Fitting a helical minibinder to a hydrophobin

How can a binder grip a surface made mostly of valine, leucine and alanine, with a few aspartates among them? That is the problem posed by a patch of strands and loops on class II hydrophobin 3 from Hypocrea jecorina. The structures and outcomes here all come from prediction, and none is measured.

Target sequence: APSSDVNGIIRRANAFCPEGLLYTNPLCCDLDVLGVADVDCVVPPAKPSSCKSFGSVCASIGRKPRCCAVPVAGVALLCTDPIPAI

Starting binder, 92 residues: SKEDMRKVRKEVPEMKELFVLELGEEEVREIMKKIKRLKKELEKLVREYKAKKRKDKDRIEKFQFLIYIIDEFYPFLVKLEAYLIKQRLLNN

Predicted structure:
């Protein structure tokens, strides 16, 4: 890793997904349908951190980053794009 | 699978509660429109994938599973929209 924070772990839970209670589940998905549902979704293999963005983590396994309301059994209903990094 | 359907039955009711707390009338209406279009597209995709020379059975099953989830969820959205319309009209 390019850096290490040995005094603590800085967590930005949902910093890359919309605020609120709906689109809260970050997933890496292979195929999107109409921008509303996705298939072949997995939990991101590495938690996004200061060293990597959500998009980079998903790209490492050939998938797109999505924020989803209803993730079930490798599919997800009601997904949206993550918030762009600032 | 049987485990997958059990998860849907558990998680969908919990999401219904969040929808009531978070969504207004217009947002529910937009989600209902998106889901109706999505179901039609998924049915089209199922037909297209089944017509392929080399069938991707796993992906076909995932499209069909999404259709199942939609069918479990859409009646709730209809009722929620009606409730929100009624609340707006009572407040006018």

Each mutant is compared with its parent, the best design up to that point. All substitutions are in the binder.

Is predicted binding diminished with isoleucine in place of Phe65? No, it is greatly enhanced, and this mutant becomes the parent. The helix 3 phenylalanine lies against target Val72, Ala73 and Val75, whereas isoleucine only grazes the latter two. Binder Glu11, Met15 and Phe19 gain contacts along target residues 70 to 72, so removing the ring may let helix 1 settle against that loop.

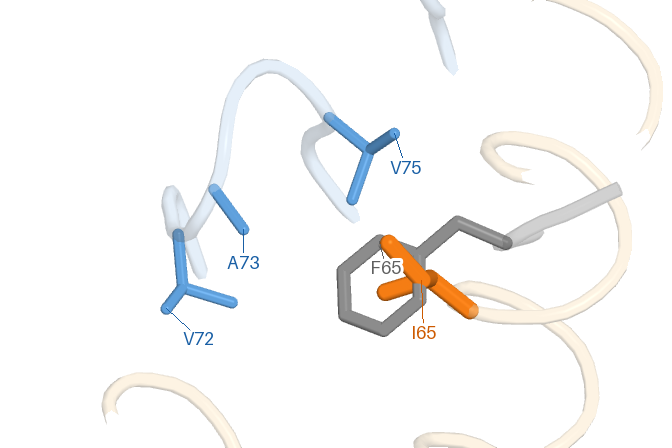
Isoleucine (orange) in place of Phe65 (gray), with target Val72, Ala73 and Val75 (blue). Only one of the repeated predictions is pictured each time, with dashes for its possible hydrogen bonds; the text follows the consensus of the predictions, so the two can differ.

What is the predicted outcome of alanine in place of Glu11 and leucine in place of Phe73? Slightly improved binding, and both are kept. On helix 1, alanine preserves the contact with target Val72 without bringing a charge to it. On helix 3, leucine gives up the ring's contact with target Val70 and just brushes Leu77. Either substitution could be responsible.

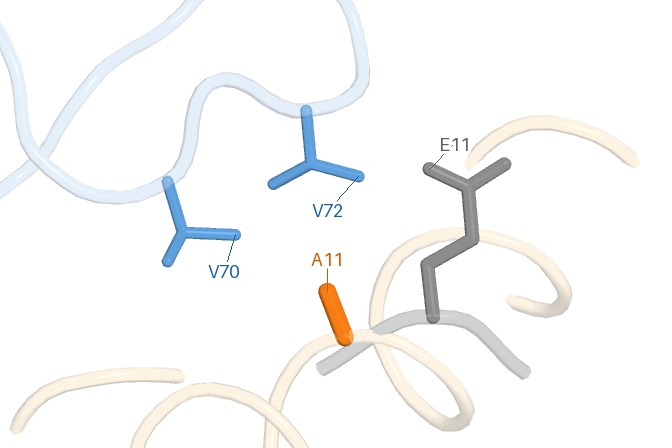
Alanine in place of Glu11, with target Val70 and Val72.

Are arginine in place of Glu14, glutamate in place of Leu21 and methionine in place of Ile69 expected to increase affinity? Yes, slightly, and all three pass into the parent. The first two, on helix 1, hardly reach the target. On helix 3, methionine rests against target Val72 and Leu77, which isoleucine only skims. Its longer nonpolar chain may help, though its effect is not isolated.

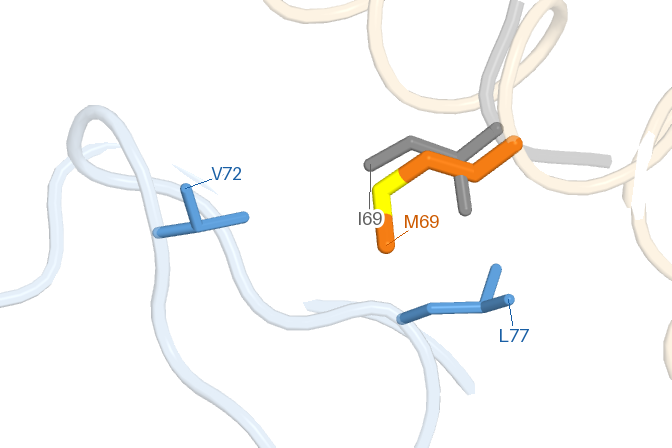
Methionine in place of Ile69, with target Val72 and Leu77.

What impact do lysine in place of Asp4 and alanine in place of Glu41 have on predicted binding? Negligible, most likely, so the parent stays. Position 4, on helix 1, meets target Ala73 with either charge. On helix 2, alanine loses target Val33 but keeps Leu34.

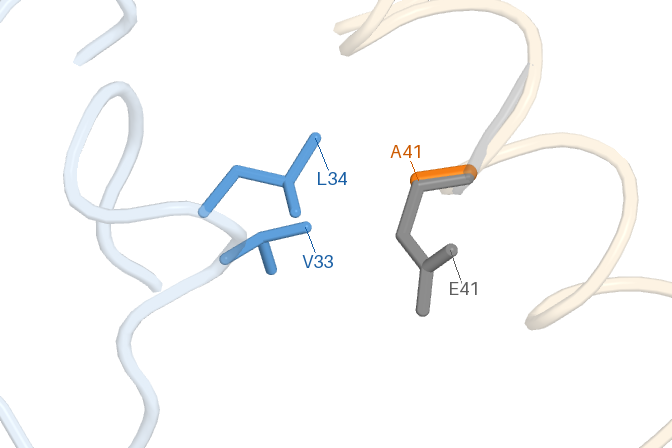
Alanine in place of Glu41, with target Val33 and Leu34.

Is modelled binding diminished with phenylalanine in place of Lys7 and isoleucine in place of Glu41? No, it is undiminished, but no better, and neither is kept. The helix 1 ring, like the lysine, scarcely reaches target Val72. Isoleucine retains only target Leu34, so the added hydrophobic bulk apparently finds little to cover.

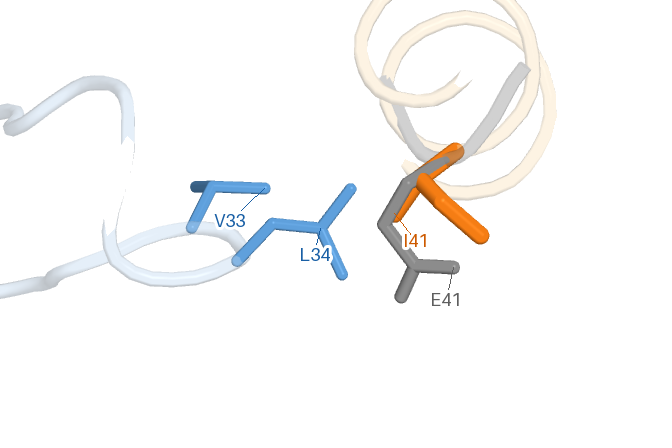
Isoleucine in place of Glu41, with target Val33 and Leu34.

What outcome is computed for methionine in place of Arg37, phenylalanine in place of Arg59 and serine in place of Met69? Severely impaired binding. Position 37, on helix 2, remains marginal to target Leu34. On helix 3, phenylalanine meets target Val39 but cannot replace arginine's salt bridges to Asp30 and Asp40, and binder Lys62 loses its bridge too. Serine largely withdraws from target Val72 and Leu77. Lost charge pairing and lost packing may both contribute.

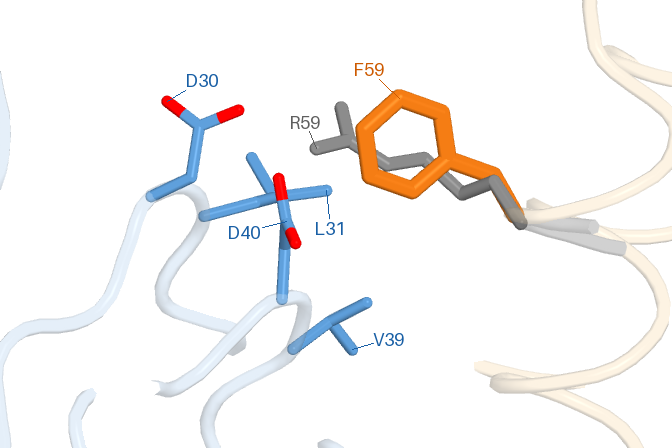
Phenylalanine in place of Arg59, with target Asp30, Leu31, Val39 and Asp40.

Are tyrosine in place of Ala11 and histidine in place of Met15 expected to increase affinity? No, no change is expected, and the parent stands. Tyrosine extends the contact with target Val72 to Val70 and Pro71. Histidine, a turn along helix 1, hydrogen bonds to the backbone of target Ala69 but gives up methionine's contacts with Leu77 and Leu78. Gains and losses may cancel.

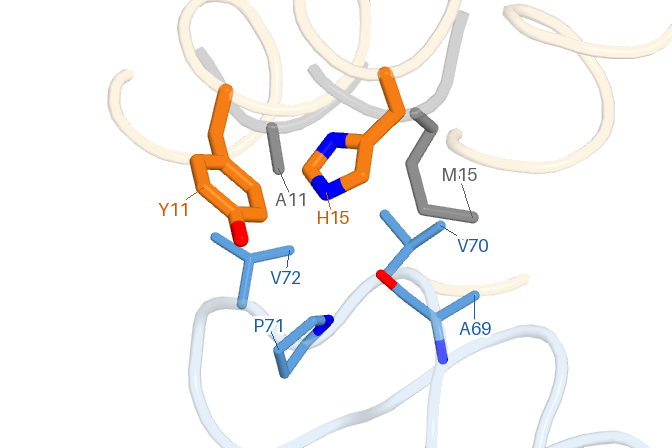
Histidine in place of Met15 and tyrosine in place of Ala11, the old binder overlaid on the new pose, with target Ala69 to Val72.

How would you describe the predicted impact of phenylalanine in place of Ile35 and proline in place of Ala82? Negligible, most likely, and neither is retained. The helix 2 ring lies against target Leu77 and Leu78, where isoleucine only grazes Leu78, but binder Ile31 loses its own contact there. The helix 3 proline has no lasting contact with the target.

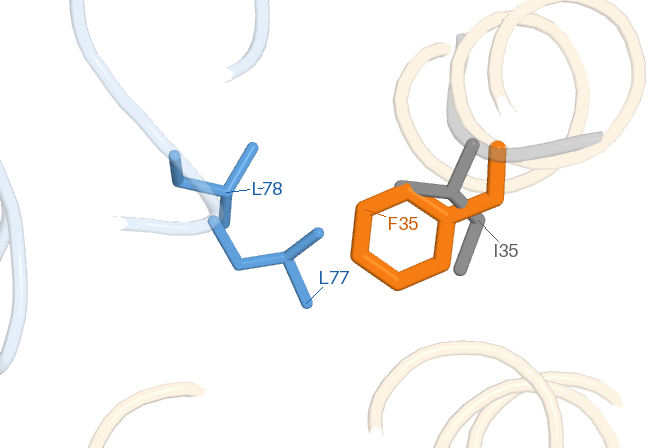
Phenylalanine in place of Ile35, with target Leu77 and Leu78.

Is predicted binding diminished with lysine in place of Asp4 and alanine in place of both Val28 and Glu41? No, it is essentially unchanged, and the parent remains. Again lysine keeps target Ala73, and Ala41 lets go of target Val33. Position 28, on helix 2, is outside the interface with either side chain.

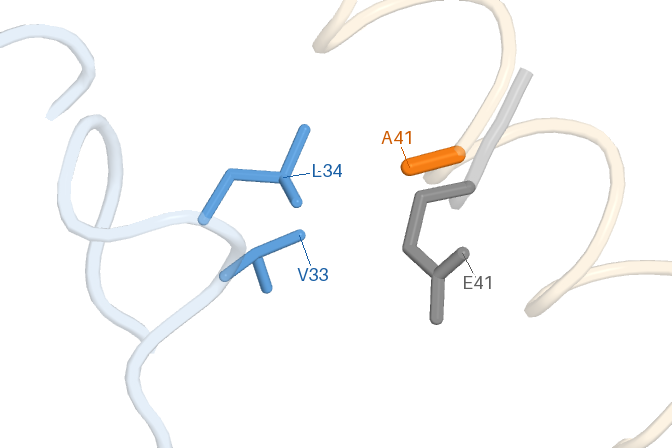
Alanine in place of Glu41, with target Val33 and Leu34.

What is the modelled outcome of aspartate in place of Ile31 and tryptophan in place of Arg59? Greatly impaired binding. On helix 2, aspartate trades nonpolar contact with target Leu78 for a charge beside it. Tryptophan covers target Asp30, Leu31 and Val39, but the salt bridges from binder positions 59 and 62 vanish. Either substitution could be costly.

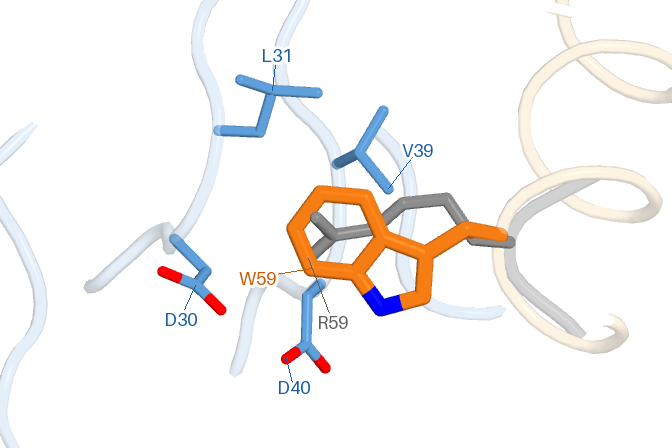
Tryptophan in place of Arg59, with target Asp30, Leu31, Val39 and Asp40.

Is methionine in place of Val8 expected to increase affinity? No, a decrease is expected. The helix 1 valine sits against target Val72, while methionine, although longer, makes only glancing contact. A compact, branched side chain seems to fit this spot better than a flexible one.

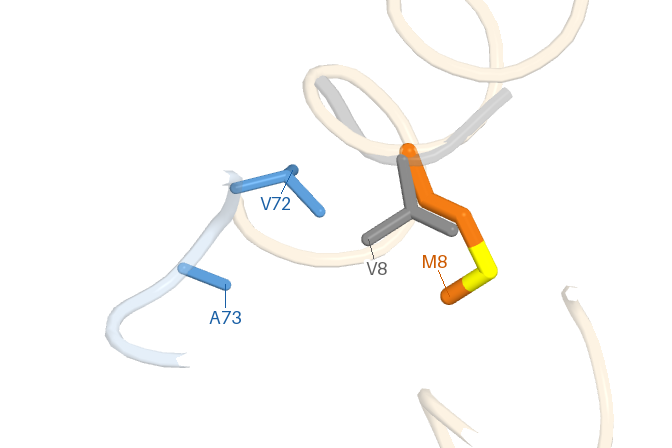
Methionine in place of Val8, with target Val72 and Ala73.

What impact is predicted for arginine in place of Glu17, phenylalanine in place of Ile35 and proline in place of Lys55? Probably negligible, and none is kept. Positions 17, on helix 1, and 55, in a loop, stay clear of the target. The ring reaches target Leu77, but binder Met15 and Ile31 lose target Leu78, perhaps offsetting that gain.

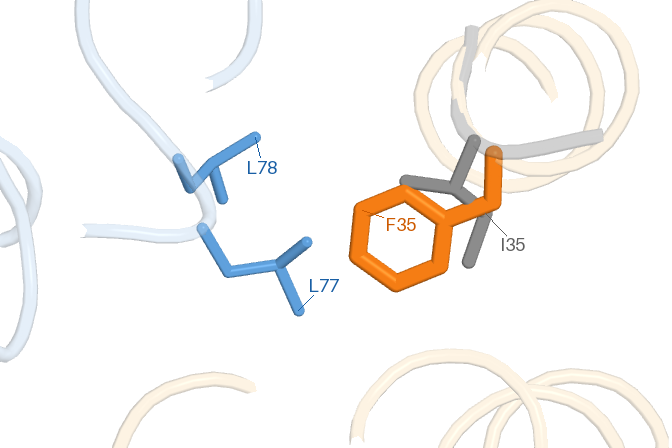
Phenylalanine in place of Ile35, with target Leu77 and Leu78.

Is computed binding diminished with leucine in place of Lys62? No, it holds level, and the parent keeps lysine. Leucine forfeits the salt bridge to target Asp40 but still lies against Val39 and Val75. This suggests that the charge at this helix 3 position is dispensable when the packing survives.

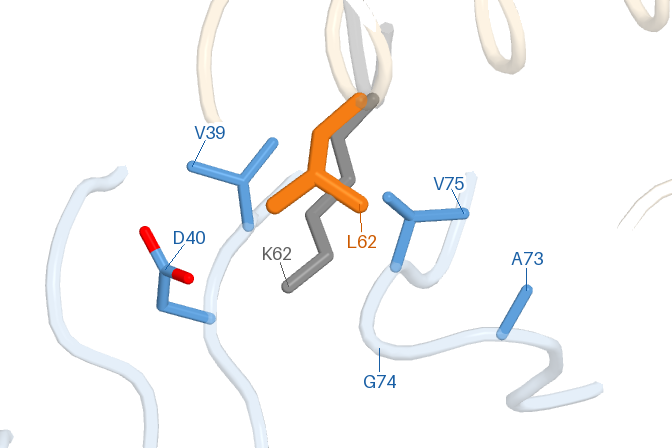
Leucine in place of Lys62, with target Val39, Asp40 and Val75.

What outcome is predicted for isoleucine in place of Val8? Unchanged binding, so valine stays. Isoleucine, which also branches next to the backbone, preserves the contact with target Val72 that methionine weakens.

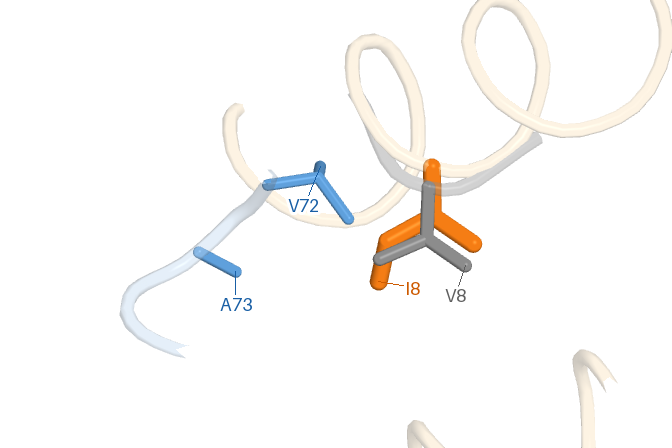
Isoleucine in place of Val8, with target Val72 and Ala73.

Is arginine in place of Ala51 expected to increase affinity? No, no change is expected, and it is not adopted. Neither side chain engages the target from this helix 2 position.

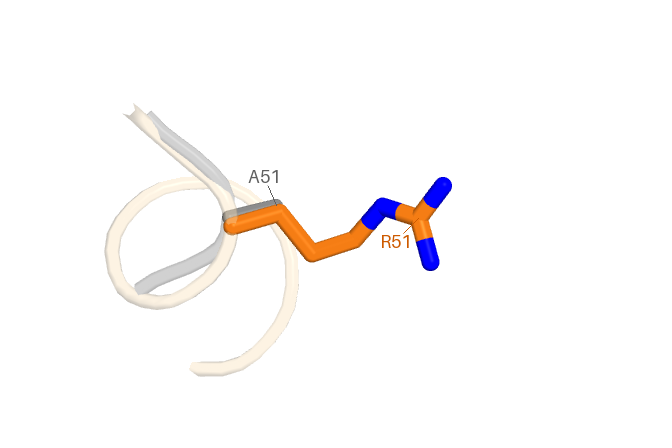
Arginine in place of Ala51, with no target residue near enough to draw.

How would you describe the impact of phenylalanine in place of Leu66 on predicted binding? Strongly negative, most likely. The helix 3 leucine nestles among target Ala37, Val75 and Leu77. The ring additionally touches Asp38, Val39 and Ala76, yet binder Met69 loses target Val72 and binder Leu18 loses target Leu21. It may be too bulky, propping the surfaces apart.

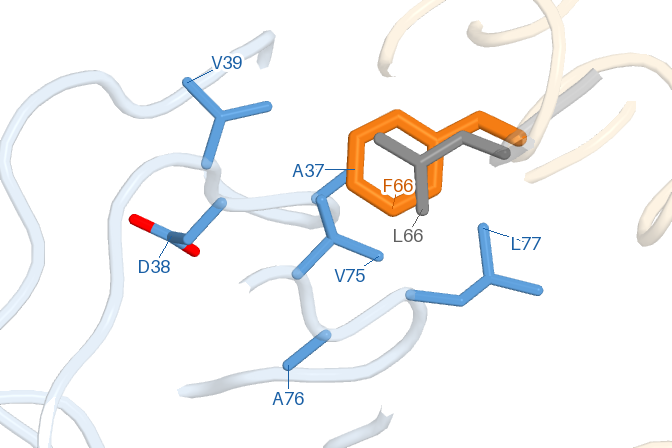
Phenylalanine in place of Leu66, with target Ala37 to Val39 and Val75 to Leu77.

The best design overall is the third mutant, carrying Ala11, Arg14, Glu21, Ile65, Met69 and Leu73. It is predicted to bind far better than the start, and its interface is modelled with confidence.

Final sequence: SKEDMRKVRKAVPRMKELFVEELGEEEVREIMKKIKRLKKELEKLVREYKAKKRKDKDRIEKFQILIYMIDELYPFLVKLEAYLIKQRLLNN

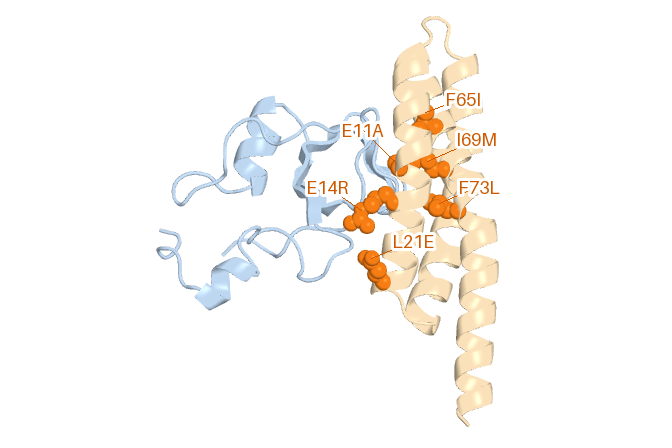
The final complex, with the target pale blue, the binder pale orange and side chains that differ from the start as orange spheres.

The predictions favor a closely fitted, largely aliphatic binder face. Val8, Met15 and Met69 cover the target loop from Val70 to Leu78, with Phe19, Ile31 and Ile70 alongside, while binder Leu38, Leu42, Leu45 and Phe63 line the target's strands. Single substitutions give the clearest preferences: isoleucine over phenylalanine at 65, leucine over phenylalanine at 66, and valine or isoleucine over methionine at 8.

They also favor keeping binder Arg59 opposite target Asp30 and Asp40, although it is never replaced alone, whereas position 62 accepts lysine or leucine. Avoid phenylalanine at 65 and 66 and, less certainly, aromatics at 59, aspartate at 31 and serine at 69. On this surface, a larger side chain that touches more of the target does not reliably improve predicted binding.